What a nanobody needs to hold this DUF1905 domain surface

What stands out at this site is a tryptophan on a strand, with two more tryptophans and two phenylalanines nearby and a fringe of lysines and arginines. The target is a DUF1905 domain-containing protein from Campylobacterota, and the binder is a nanobody. Everything below, structures and outcomes alike, is computed; nothing was measured.

The target chain is: MCNTIQKSYKFKSVLIQPNGWVFAPLPSSLKIEAVHPFGRTPIVATIDNNSWNTSIWTQKDGQSMIAIPKKIRGSLCKGDTVKIKFIFDHDRFV
The starting nanobody is: QVQLQESGGGLVAAGGSLRLSCAASGNISIFMMMGWYRQAPGKERELVASIFSNGRTDYADSVKGRFTISRDNAKNTVYLAMASLKPEDTAVYYCAALRLLDDDEYYSRDGMIVYWGQGTQVTVSS

Co-folded model of the target and the binder:
Amino acid sequence: MCNTIQKSYKFKSVLIQPNGWVFAPLPSSLKIEAVHPFGRTPIVATIDNNSWNTSIWTQKDGQSMIAIPKKIRGSLCKGDTVKIKFIFDHDRFV
Amino acid sequence: QVQLQESGGGLVAAGGSLRLSCAASGNISIFMMMGWYRQAPGKERELVASIFSNGRTDYADSVKGRFTISRDNAKNTVYLAMASLKPEDTAVYYCAALRLLDDDEYYSRDGMIVYWGQGTQVTVSS
């Protein structure tokens, strides 16, 4: 249960597509703790002016990433750089 | 929508083997990952094994070398082969699948959906 002011996080990421889904890796300096099964941590993400509800996926090795749905990314694909903002969605932690 | 049904659980002596199956009612190619969780009495569910759509697998440290997850896309089924079973492996085993919503199925509440099976009991006697 987080009791702090909602902090906004921003980063740039080069999109990857390891398995047909497009992801934005998070910087390794940003440590994310999973709160739900499959290593998920609920967030509200934003690219440009498009916001969506999703989760950060954190792998067992600690690498975190955000999946970018086709509706959000439009023509962006792997190799493109995006600026992402997110806030933790603490209401979905439970 | 999609339903997951586990089978293959039961009572087995320590050192024995079991294979769990998880049959999906639909095409499992829609899932980014599928996996097995287990829950022993009085404990939280814990990850046992997962398999990604690209075939990569991950295992809990406690089961590495003894358990193998695999999938058969033609049968829409994921398997957990369990060998060298120990009493501490006793639990209800749940199949789970993670779907990422993409286009017209996008929802404002969460773009990631987890489906769960009903669970199958595995009991390892000493």

Numbering runs sequentially along each chain, so the nanobody numbers follow no antibody scheme. The central tryptophan is target Trp57. In the starting model, binder Met32, Met33 and Phe52 packed against it, binder Leu98 sat on target Phe38, and binder Leu100 lay against target Trp21, Phe23 and Ala67. Acidic residues in CDR3, the long third loop, faced the basic fringe. Each round below was compared with the best design so far, which I'll call the reference.

Round 1 was Asp104→Ile, in CDR3. With this mutation the binder was predicted to bind the target more strongly, and it became the new reference. Asp104 had no steady contact, while Ile104 packed on target Pro69, and the neighbouring binder Asp103 gained a salt bridge with target Lys71. Probably a greasy side chain simply suits a proline better than a charged one does.

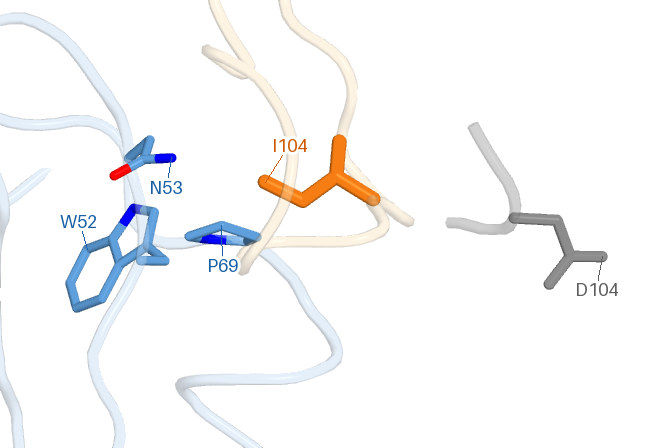
Asp104→Ile near target Trp52, Asn53 and Pro69, with the old binder laid onto the new pose (old side chain gray, new one orange, target residues blue). These views use one predicted model apiece and draw its polar contacts as dashes; the text follows the consensus of the predictions, so the two can differ.

Round 2 was Leu98→Asn, also in CDR3. With it, the complex was predicted to be far less stable, so the reference stayed. Leu98 had packed on target Phe38; the variant gave no pose that could be trusted, so its new contacts can't be read. A polar amide is likely a poor partner for that aromatic ring.

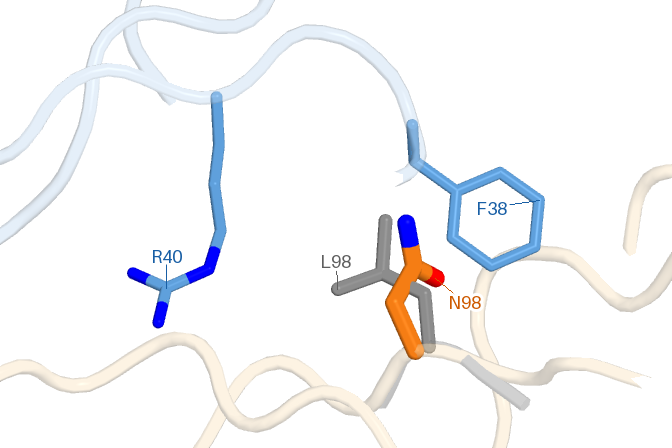
Leu98→Asn, with target Phe38 and Arg40.

Round 3 changed the binder by Asp102→Ala, in CDR3. What followed for predicted binding was severe impairment, and the mutation was dropped. The Asp102 side chain had hydrogen-bonded to the backbone of target Lys70, packed on that lysine and formed a salt bridge with target Arg73. The variant's pose was unreliable, but alanine has no charge to offer, which probably matters beside two basic residues.

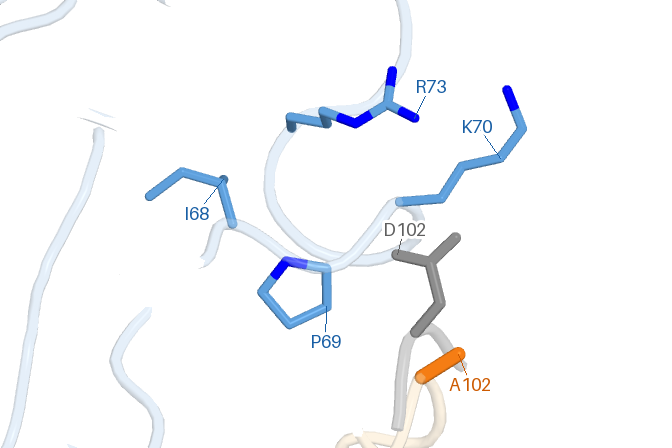
Asp102→Ala, with target Ile68, Pro69, Lys70 and Arg73.

Round 4 combined Ser53→Asn in CDR2 + Tyr107→Leu in CDR3. The short version: likely better binding, and the pair was carried forward. The contacts hardly say why. Both Ser53 and Asn53 only grazed target Asn19 and Trp21, while residue 107 went from grazing target Asn53 to grazing target Ser51 and Asn53. Nothing here separates the two mutations.

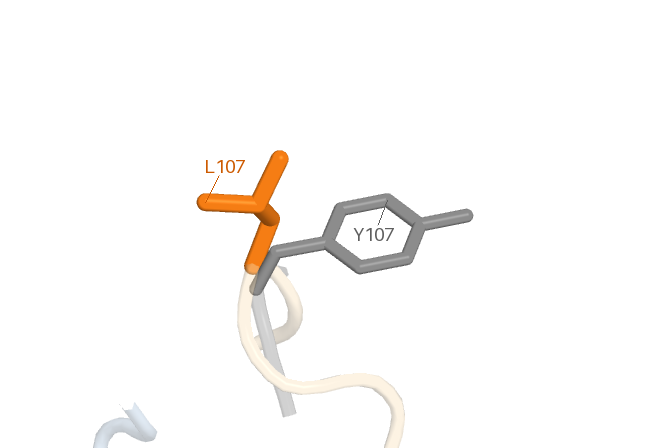
Tyr107→Leu, with no target residue close enough to be drawn.

Round 5 paired Leu100→Tyr + Asp103→Glu, both in CDR3. The variant's grip on the target was predicted to loosen badly, and the reference was kept. Leu100 had packed on target Trp21 and Phe23, while Asp103 had no steady contact in this reference. No dependable pose came back for the pair, so the blame can't be split. One possibility is that tyrosine's larger, more polar side chain fits poorly where leucine sat.

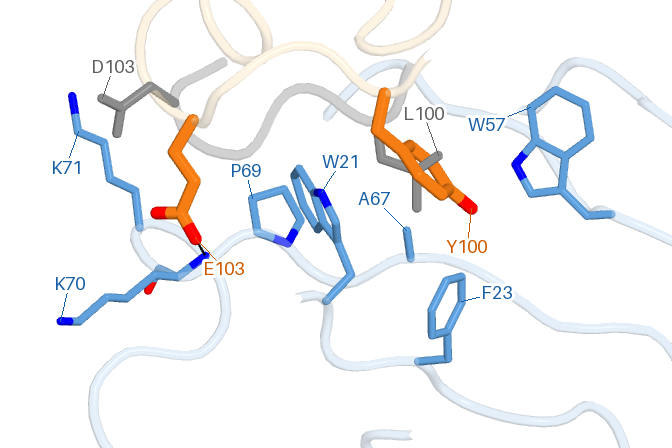
Leu100→Tyr and Asp103→Glu, with target Trp21, Phe23, Trp57, Ala67, Pro69, Lys70 and Lys71.

Round 6 paired Glu105→Asp + Met112→Phe, again in CDR3. According to the prediction, this made the binder better at holding the target, and it became the reference. Glu105 had no steady contact; Asp105 made a backbone hydrogen bond to target Lys71. Phe112 kept methionine's packing on target Arg40, Ser55 and Trp57. There were costs: binder Met32 came off target Phe23, and Asp102 lost its side-chain hydrogen bond to the Lys70 backbone and its packing there. An aromatic ring may suit Trp57 and Arg40, but the two mutations were never tested apart.

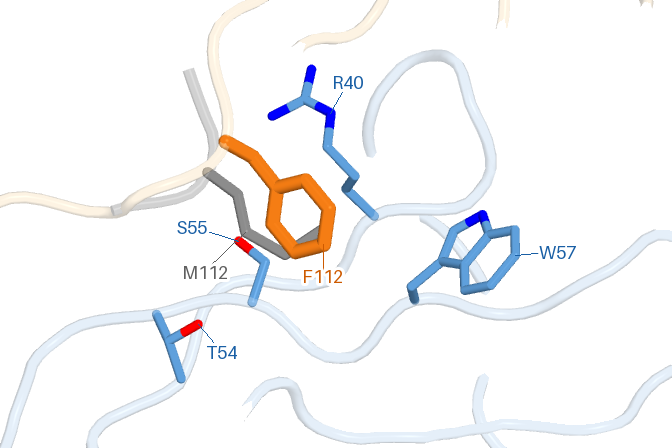
Met112→Phe, with target Arg40, Thr54, Ser55 and Trp57.

Round 7 was Asn54→Ser, in CDR2. With it, the binder was predicted to bind far less strongly, so it was not kept. Asn54 only brushed target Asn19, and so did Ser54. The visible losses were in CDR3: Ile104 left target Pro69, Asp105 lost its backbone hydrogen bond to Lys71, and Phe112 left Trp57. Binder Asp61 did gain a salt bridge with target Lys60, though binder Lys64 also came near that same positive charge. Why so small a change would do this, the contacts don't show.

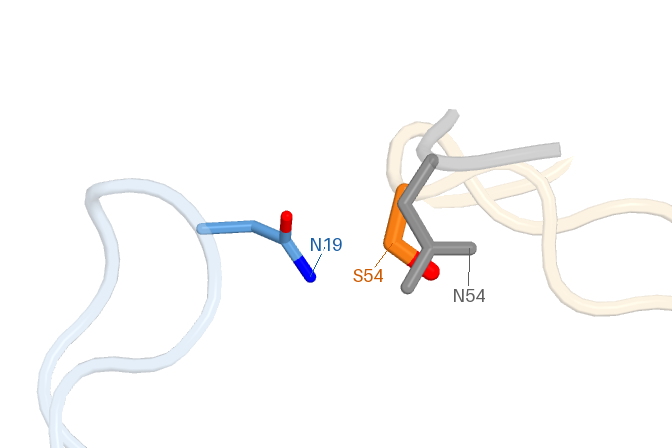
Asn54→Ser, with target Asn19.

Round 8 joined Asn54→Gly in CDR2 + Leu100→Ile in CDR3. The complex was predicted to be far less stable, and the reference stood. Ile100 kept its backbone hydrogen bond to target Trp21 and its packing there, but exchanged Phe23 and Ala67 for Trp57. Gly54 still just brushed Asn19. Elsewhere, binder Phe52 moved from Trp57 to target Met65, and Tyr37 stopped packing on Phe38. Isoleucine is as greasy as leucine, so if position 100 contributed, shape is the likelier reason.

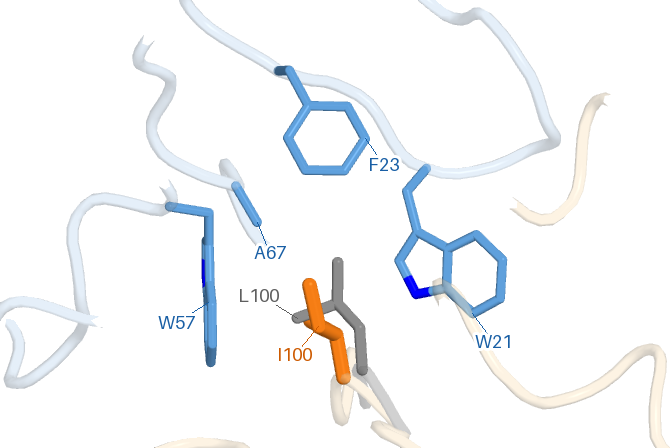
Leu100→Ile, with target Trp21, Phe23, Trp57 and Ala67.

Round 9 changed the binder by Leu98→Tyr + Leu100→Gly, both in CDR3. Strong impairment of binding was predicted, and neither mutation was kept. The reference had Leu98 on target Phe38 and Leu100 on Trp21, Phe23 and Ala67. The variant's pose was too uncertain to read. Glycine has no side chain to cover those apolar residues, which probably hurt, though the tyrosine may have contributed.

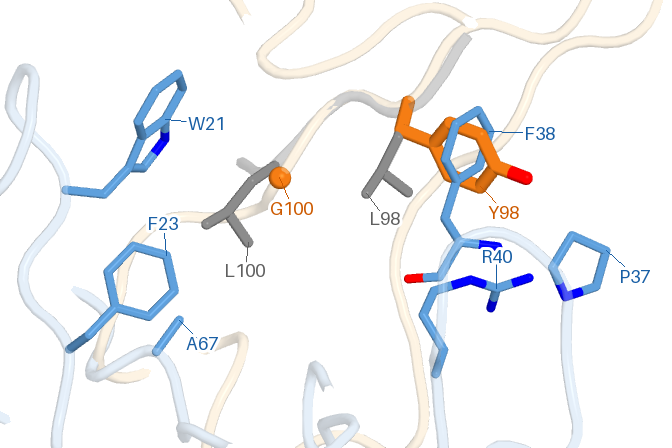
Leu98→Tyr and Leu100→Gly, laid onto the earlier design's pose, with target Trp21, Phe23, Pro37, Phe38, Arg40 and Ala67.

Round 10 was Leu100→Arg + Leu107→Phe, in CDR3. The short version: likely much worse binding, with no change of reference. Leu107 had by now settled on target Trp52 and Ile72, with a backbone-to-backbone hydrogen bond to target Asn53. The new pose couldn't be relied on. A positive charge in Leu100's apolar spot is a plausible culprit, but the phenylalanine wasn't tested alone.

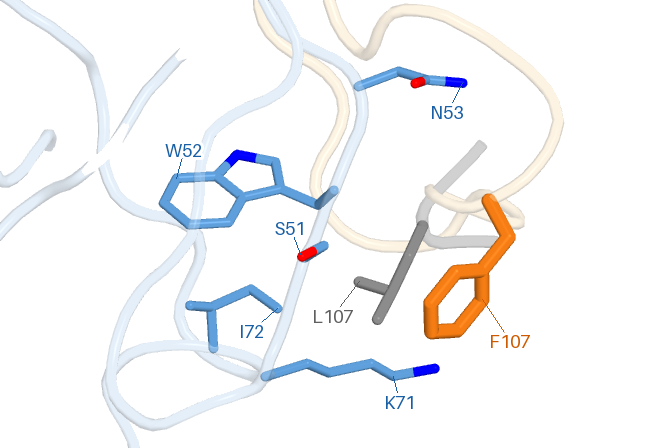
Leu107→Phe, with target Ser51, Trp52, Asn53, Lys71 and Ile72.

Round 11 was Asn54→Phe in CDR2 + Asp105→Pro in CDR3. The variant's grip was predicted to loosen greatly, and the reference held. Phe54 did find new packing on target Pro18, Phe23 and Met65. Against that, residue 105 lost its backbone hydrogen bond to Lys71, binder Phe52 left Trp57 for Gln59, and binder Asn53 lost its hydrogen bond to target Asn19. The extra greasy contact apparently didn't pay for those losses.

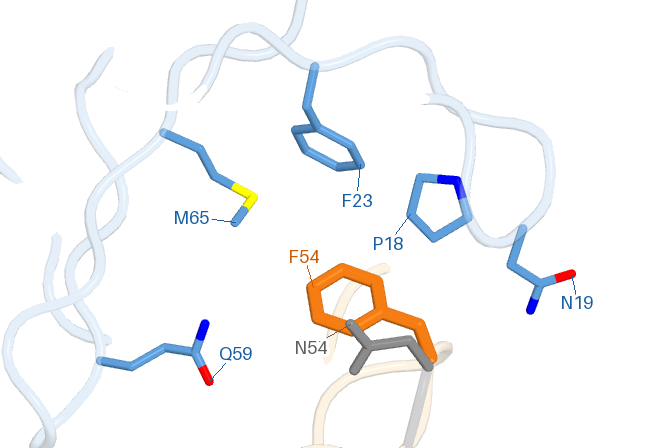
Asn54→Phe, with the old binder laid onto the new pose and target Pro18, Asn19, Phe23, Gln59 and Met65.

Round 12 was Asn54→Tyr, alone. According to the prediction, it made the binder much worse at holding the target, and it was set aside. Tyr54 packed on target Pro18, but the whole pose shifted: Phe52 again left Trp57 for Gln59, Met32 moved from Trp21 to Phe23, and Leu100 lost its backbone hydrogen bond to Trp21. The new contact seems to have come at the expense of better ones.

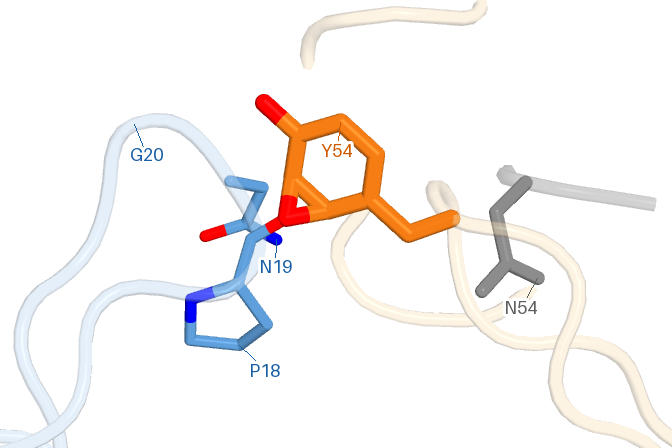
Asn54→Tyr, with target Pro18, Asn19 and Gly20.

Round 13 paired Phe52→His + Asp58→Asn, both in CDR2. The binder was predicted to bind far less strongly, so the reference remained. Phe52 had packed on Trp57, whereas His52 merely skimmed target Asn19. Asn58 still packed on target Lys60, but without aspartate's negative charge. Leu100 also lost its packing on Ala67 and its backbone hydrogen bond to Trp21. New salt bridges from binder Arg56 to target Asp61 and from binder Asp110 to target Arg40 evidently didn't compensate.

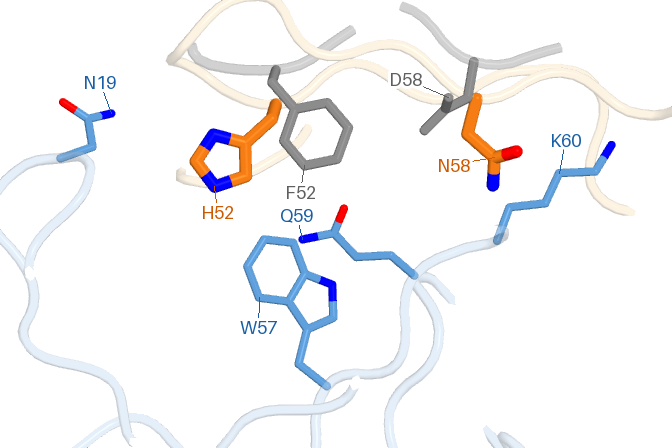
Phe52→His and Asp58→Asn, with target Asn19, Trp57, Gln59 and Lys60.

Round 14 paired Phe52→Trp in CDR2 + Tyr59→Ala just after it. The complex was predicted to be far less stable, and the pair was rejected. Trp52 packed on target Pro18, Asn19, Gln59 and Met65, yet no longer on Trp57. Residue 59 grazed Lys60 before and after. Leu100 suffered the same losses as in the previous round. Losing Trp57 is what the histidine and tryptophan variants share, so it may be the main cost at position 52.

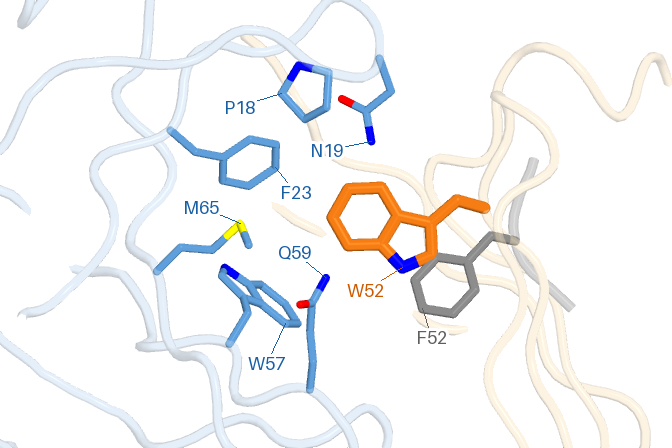
Phe52→Trp, with target Pro18, Asn19, Phe23, Trp57, Gln59 and Met65.

Round 15 changed the binder by Met33→Leu in CDR1 + Asn53→Leu in CDR2. Marked impairment was predicted, and the reference was unchanged. Leu33 kept methionine's packing on target Phe38 and Trp57. Leu53 still touched target Asn19 and made a backbone hydrogen bond to it, but a leucine side chain can't hydrogen-bond as asparagine's had, a likely part of the cost. Backbone hydrogen bonds from Leu100, Asp105 and Leu107 disappeared too.

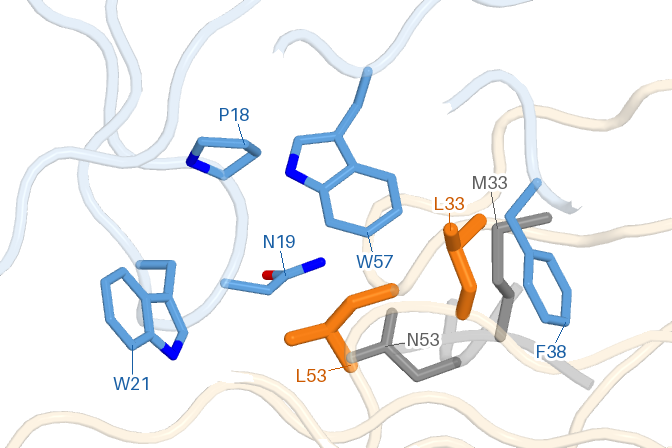
Asn53→Leu and Met33→Leu, with target Pro18, Asn19, Trp21, Phe38 and Trp57.

Round 16 was Ser108→Thr, in CDR3. The short version: likely far worse binding, so serine stayed. Ser108 made a backbone hydrogen bond to target Asn53, and Thr108 only grazed that residue. Leu100 also came off Phe23 and Ala67, and Asp102 lost its backbone-to-backbone hydrogen bond with Lys70. Threonine is only slightly bulkier, but that may be enough to disturb a close backbone contact.

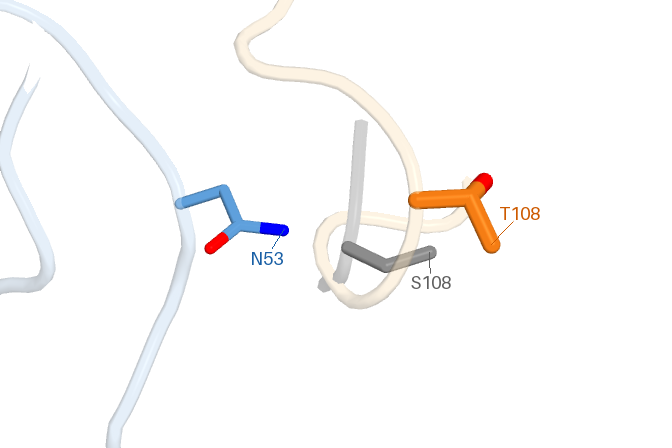
Ser108→Thr, with target Asn53.

Round 17 was Arg109→Ser, next door. The variant's grip was predicted to loosen severely, and arginine was retained. Arg109 scarcely met target Asn53, and Ser109 scarcely met Asn53 and Arg92. The losses lay nearby: Asp105's backbone hydrogen bond to Lys71, and Leu107's packing on Trp52 and backbone hydrogen bond with Asn53. The contacts don't explain why this residue matters so much.

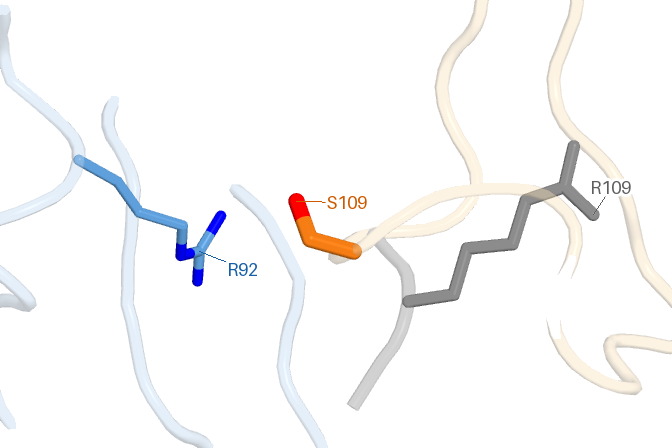
Arg109→Ser, with target Arg92.

Round 18 was Leu98→Tyr + Val114→Tyr, in CDR3. According to the prediction, the pair made the binder much worse at holding the target, and the reference stood. Tyr98 still packed on Phe38. Tyr114 gained plenty, packing on target Pro37, Phe38 and Arg40 and hydrogen-bonding through its side chain to the Pro37 backbone and to Arg40. Meanwhile Leu100 lost Ala67 and its backbone hydrogen bond to Trp21, and Asp102 lost its backbone hydrogen bond with Lys70. Local gains at this edge apparently didn't cover losses elsewhere.

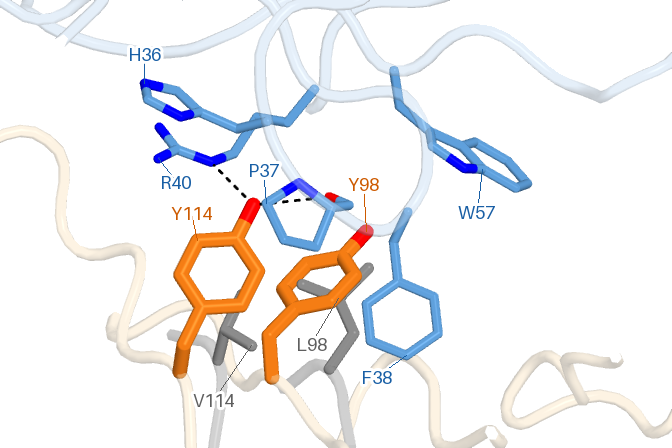
Val114→Tyr and Leu98→Tyr, with target His36, Pro37, Phe38, Arg40 and Trp57.

That makes the round 6 design the overall best, carrying Ser53→Asn, Asp104→Ile, Glu105→Asp, Tyr107→Leu and Met112→Phe. It was predicted to bind far better than the starting nanobody.

The best design is: QVQLQESGGGLVAAGGSLRLSCAASGNISIFMMMGWYRQAPGKERELVASIFNNGRTDYADSVKGRFTISRDNAKNTVYLAMASLKPEDTAVYYCAALRLLDDIDYLSRDGFIVYWGQGTQVTVSS

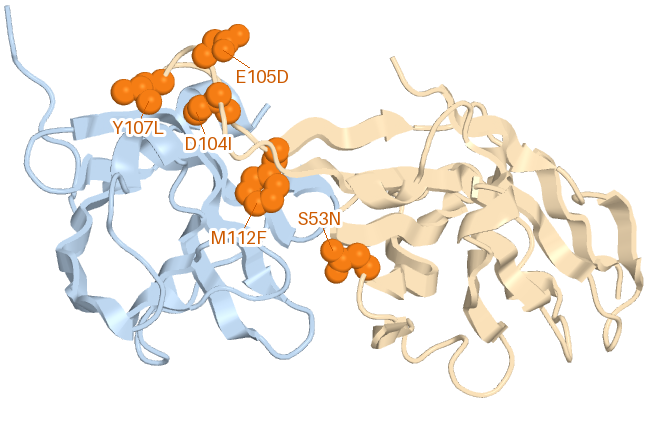
The whole final complex, target pale blue and binder pale orange, with the side chains that differ from the start as orange spheres.

So what does this target want? The predictions favor an apolar core. Keep leucine at binder 100 for Trp21, Phe23 and Ala67: tyrosine, isoleucine, glycine and arginine all came out far worse, though each had a partner mutation. Keep leucine at 98 on Phe38; asparagine failed alone, and tyrosine failed in two pairs. Keep phenylalanine at 52 on Trp57, and a greasy residue at 104 for Pro69. Phenylalanine at 112 and leucine at 107 look favorable, but each arrived with a partner.

Around that core, the basic fringe favors acid. Aspartate at 102, facing Lys70 and Arg73, is the clearest case, and aspartate at 105 is promising but not isolated. Asparagine at 53 suits target Asn19, again with some doubt. Leave Asn54, Ser108 and Arg109 alone: each was predicted to be costly to change on its own, even where its direct contacts were slight. Above all, be wary of big aromatics that add contacts at the rim, as at 54 and 114, if the core contacts on Trp21 and Trp57 slip in exchange.